The starting design was an 89-residue helical minibinder set against a bacterial UBP-type domain-containing protein.

Target sequence: MEPICEHIRQAEDPPPRSRGCEECLAMGASWVHLRRCLSCGHVGCCDSSPNRHATKHFQQSAHPVVQSFEPGEEWAWCYEDELFTEHRPAPSHDARL

Starting binder: SAERVRRFYRVFGQVLRRLRIPFRMELDERNASLTFTAMGRTFTVSRRITEQIPDPTSQRQLLEQLLRAVRRGEDITMDEAMERHLHPQ

Every structure and outcome here was predicted by computation, and none was measured. Binder helix 3 lay across target W75, W77 and F84, while its T57 and Q61 hydrogen-bonded to target R35. Helix 1 also leaned on target F84, and H85 in helix 4 met target H33 and S48. Each candidate was made from, and compared with, the best design so far, called the template.

According to the prediction, E64→F made the binder far worse at holding the target. The mutation removed a helix 3 acid from beside the like-charged target E73, yet the binder could no longer be placed reliably. The original contacts did not explain this.

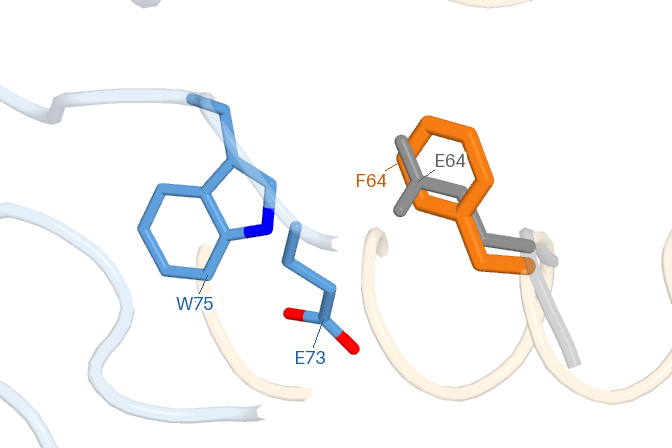
E64→F laid onto the earlier pose near target E73 and W75, with the old side chain gray, the new one orange and target residues blue. The close-ups each come from a single predicted structure, whose polar contacts are dashed; the description keeps to bonds found in a majority of the models.

The next entry, S58→D, was a predicted improvement and became the template. Serine, early in helix 3, had hydrogen-bonded to target S48. Aspartate kept that bond, formed a salt bridge with target R35, rested against target C46 and D47, and bonded to the backbone of target D47 and S48. A short carboxylate probably suited this site by pairing with both a positive charge and the loop's backbone NH groups.

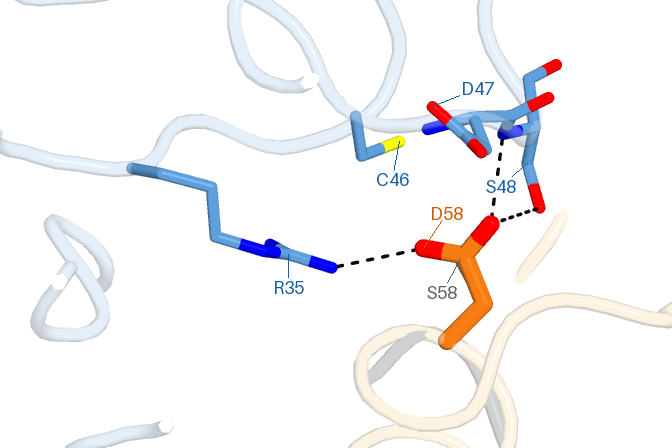
S58→D with target R35, C46, D47 and S48.

In silico, the affinity of the E64→L candidate declined steeply. In this template the glutamate lay near another acid, target E86, but replacing it with a hydrocarbon side chain left no dependable binding arrangement.

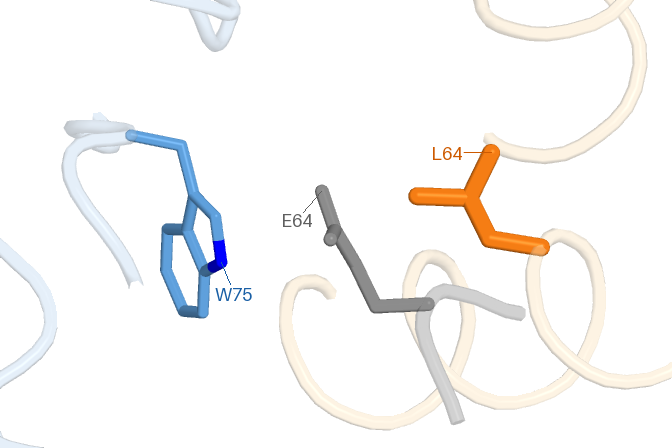
E64→L beside target W75.

Introducing D58→N/R60→E/Q61→K was predicted to lower binding greatly, and the binder's position became uncertain. These helix 3 mutations neutralized the partner of target R35, reversed the charge paired with target E86, and put a positive charge where glutamine had bonded to target R35. Any of them could have contributed.

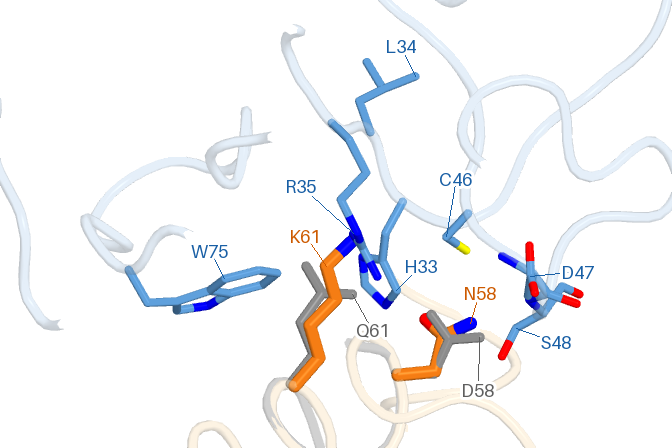
Q61→K and D58→N laid onto the earlier pose near target H33, R35, D47, S48 and W75.

By prediction, R17→K/D58→W/H85→G left the binder with a much poorer hold, and no trustworthy pose emerged. Binder R17 in helix 1 had made no lasting contact. Suspicion therefore fell on the bulky indole replacing the partner of target R35, and on glycine removing the ring that met target H33, though neither was isolated.

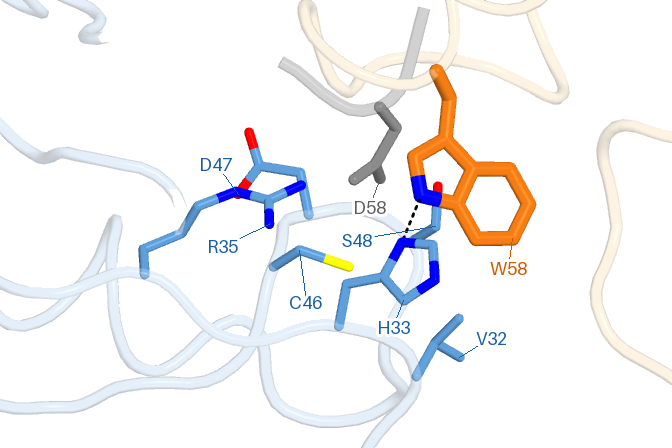
D58→W with target H33, R35, C46, D47 and S48.

The entry E64→V was a large computed regression, with no settled pose. Valine's low helix propensity might have hurt, but leucine favors helices and had also fared badly. Trading an acid for a hydrophobic group seemed the likelier common cause.

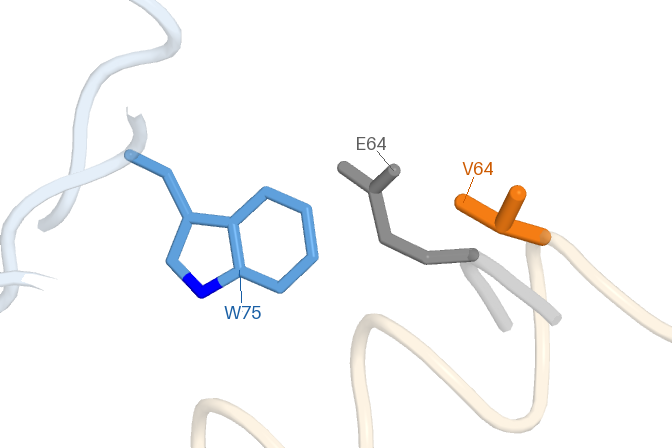
E64→V beside target W75.

The modelled affinity of the D58→Y candidate fell far below the template's, and its placement was unreliable. Tyrosine could not replace the salt bridge to target R35, and its ring was probably too large to sit against the loop at target D47 and S48.

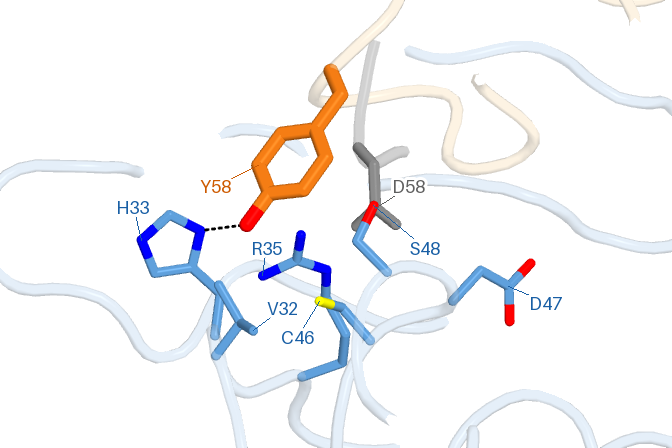
D58→Y with target V32, H33, R35, C46, D47 and S48.

Introducing L19→R/R60→L/H85→E lowered predicted binding. Binder R19 in helix 1 turned a glancing contact with target E86 into a salt bridge, while L60 gave up its position's bridge to that residue but stayed against target W75 and F84. Binder E85 only grazed target H33, without histidine's hydrogen bonds, and binder T57 lost its bond to target R35. The new bridge apparently did not offset the combined losses.

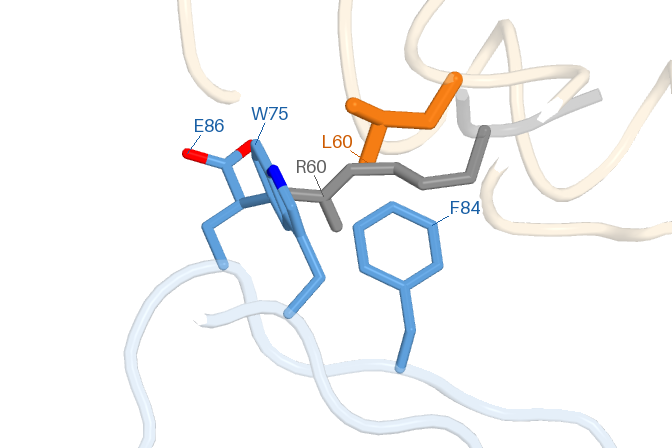
R60→L with target W75, F84 and E86.

According to the prediction, Q14→Y gave the binder a better hold, and it was carried forward. The helix 1 glutamine had touched target L83 and F84 and bonded to the latter's backbone. Tyrosine lay against target F84 and hydrogen-bonded to target E86, plausibly benefiting from both its ring and its hydroxyl. Contacts elsewhere were gained and lost, so the cause may not have been wholly local.

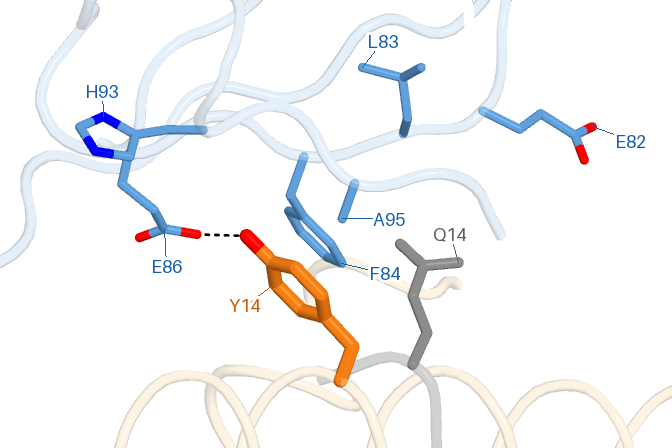
Q14→Y with target E82, L83, F84 and E86.

The entry R60→V was a severe predicted regression from this new template. Valine still touched target W75 and F84 but could not make arginine's salt bridge to target E86. Binder Y14 also lost its bond to that acid, and binder D58 its bond to the backbone of target D47, suggesting a wider disturbance.

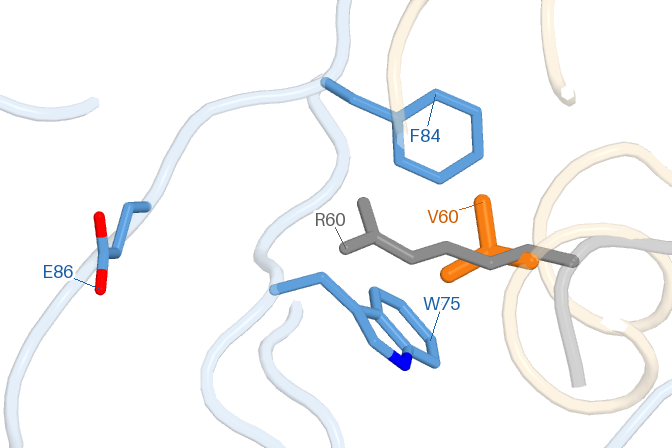
R60→V with target W75, F84 and E86.

In silico, affinity dropped sharply when D58→Y was repeated on the template containing Y14. Without aspartate's links to target R35, D47 and S48, the binder again found no reliable seat. The change in helix 1 had not made tyrosine tolerable here.

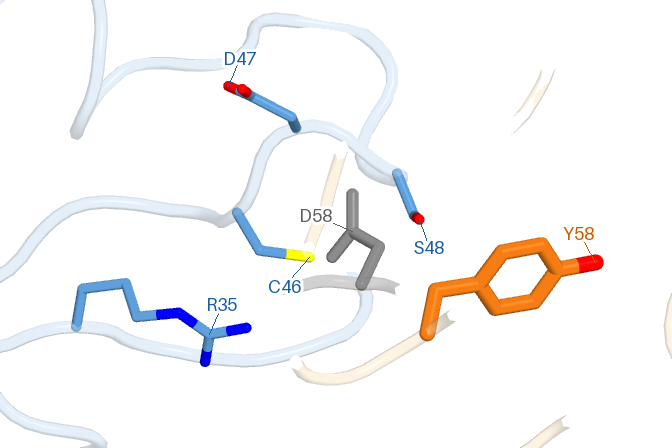
D58→Y with target R35, C46, D47 and S48.

Introducing H85→L was expected to weaken binding greatly. Leucine preserved contact with target H33 but lost histidine's packing and hydrogen bond with target S48, and nearby binder P88 left target V32. Hydrophobic bulk alone seemed a poor substitute for a polar ring.

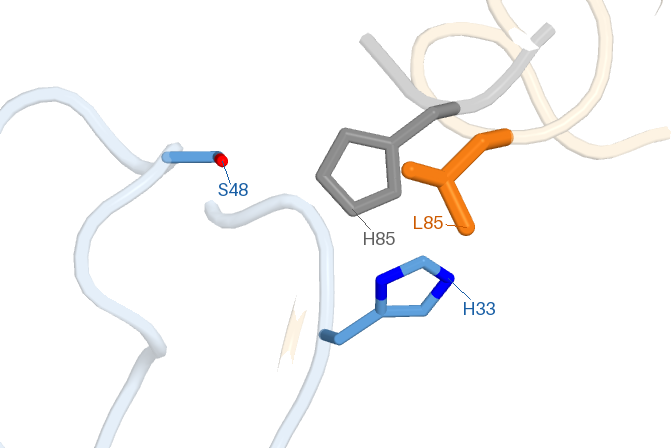
H85→L with target H33 and S48.

The prediction for Y14→L was a poorer hold on the target. Leucine only brushed target F84 and had no hydroxyl to offer target E86, consistent with a position that rewarded reach and hydrogen bonding.

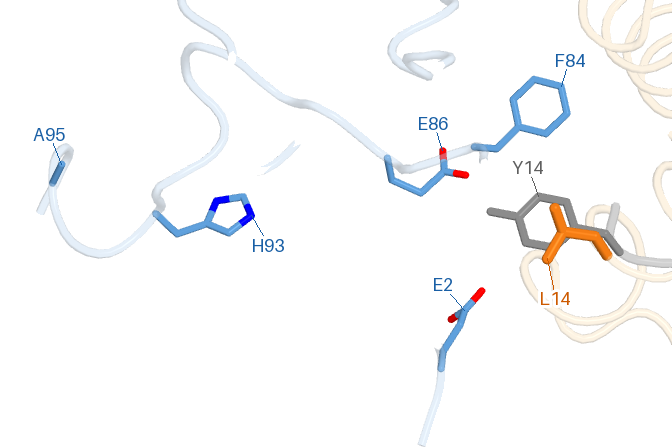
Y14→L with target E2, F84 and E86.

The entry Y14→Q/R60→V/E64→D was a computed improvement and became the template. The restored Q14 traded tyrosine's contacts for bonds to the backbone of target E82 and F84 and packing against target L83. Binder V60 lost the bridge to target E86 but touched target W77 as well as W75 and F84. Binder D64 stayed near target acids while settling against target W75. Since R60→V alone had been very damaging, its effect evidently depended on the accompanying mutations. Shorter side chains may have fitted helix 3 more closely to the aromatic surface, but no single mutation could be credited.

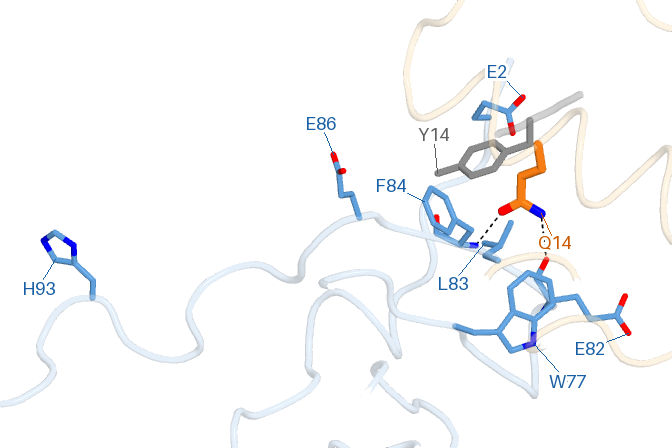
Y14→Q with target E82, L83, F84 and E86.

The modelled affinity of the Q61→M candidate declined greatly. Glutamine had hydrogen-bonded to target R35 and E73 while lying against target H33 and W75. Methionine retained only a contact with target E73, and the binder shifted. The amide's ability to both donate and accept hydrogen bonds probably held helix 3 in register.

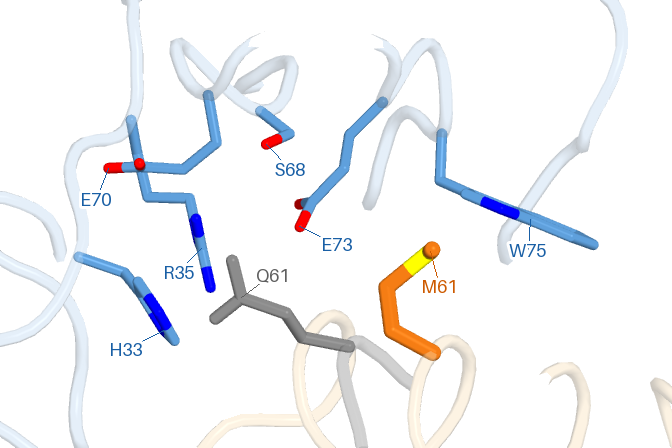
Q61→M with target H33, R35, E73 and W75.

Introducing T57→S/D58→K/D64→S cut predicted binding sharply and left the pose unresolved. Lysine plausibly repelled target R35, while the serines offered less surface where binder T57 and D64 had met the target's aromatic rings. These effects could not be separated.

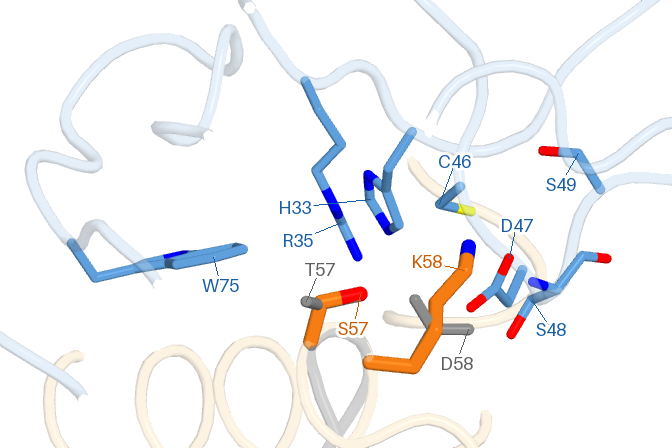
T57→S and D58→K laid onto the earlier pose near target R35, D47, S48 and W75.

According to the prediction, T57→S/D58→F/Q61→M made the binder much worse at holding the target. It adopted a different pose, in which S57 and F58 made no consistent contact and M61 merely skimmed target D47 and S48. All three original side chains had engaged target R35, so their joint loss probably released that anchor.

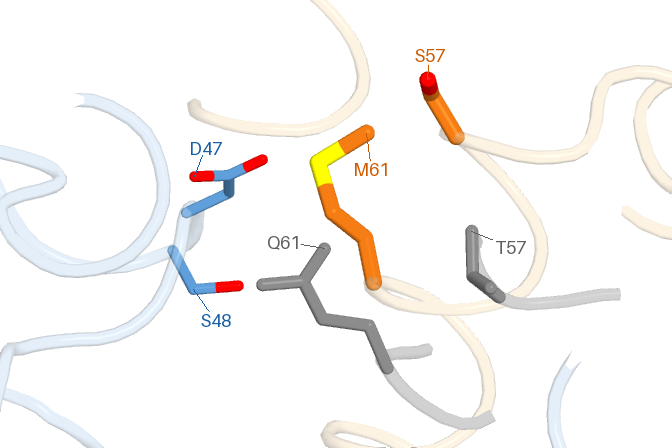
Q61→M and T57→S near target D47 and S48, with the old binder laid onto the new pose.

The best design overall was the Y14→Q/R60→V/E64→D candidate, which differed from the start by S58→D/R60→V/E64→D. It ranked far above the start in prediction, with a confidently modelled interface.

Final binder: SAERVRRFYRVFGQVLRRLRIPFRMELDERNASLTFTAMGRTFTVSRRITEQIPDPTDQVQLLDQLLRAVRRGEDITMDEAMERHLHPQ

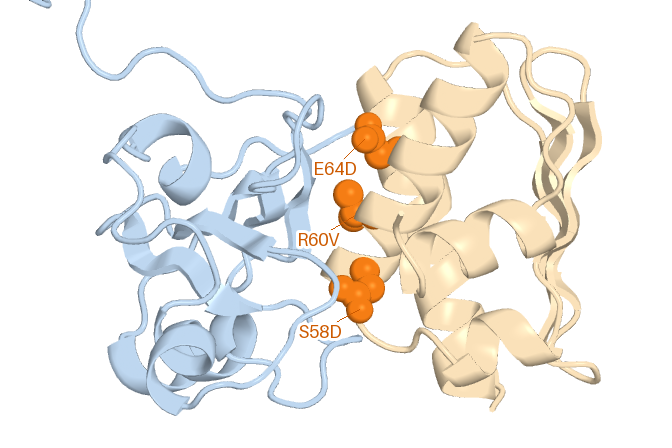
The whole final complex, with the target pale blue, the binder pale orange and side chains that differ from the start as orange spheres.

The predictions favored a binder that surrounded target R35 with polar side chains from helix 3: threonine at 57, aspartate at 58 to reach the loop at target S48 as well, and glutamine at 61 to link to target E73. Every candidate with an aromatic or positive residue at 58, or methionine at 61, fared much worse. Beside this cluster, binder V15, L19, P56, T57 and V60 covered the aromatic patch of target W75, W77 and F84, although valine at 60 was favored only together with Q14 and D64.

Toward the edges, the predictions preferred a hydrogen-bonding tyrosine or glutamine at binder position 14 and histidine at 85 against target H33, with leucine best avoided at both. They also favored keeping an acid at binder position 64, where every hydrophobic replacement tried did badly despite the negative charges nearby.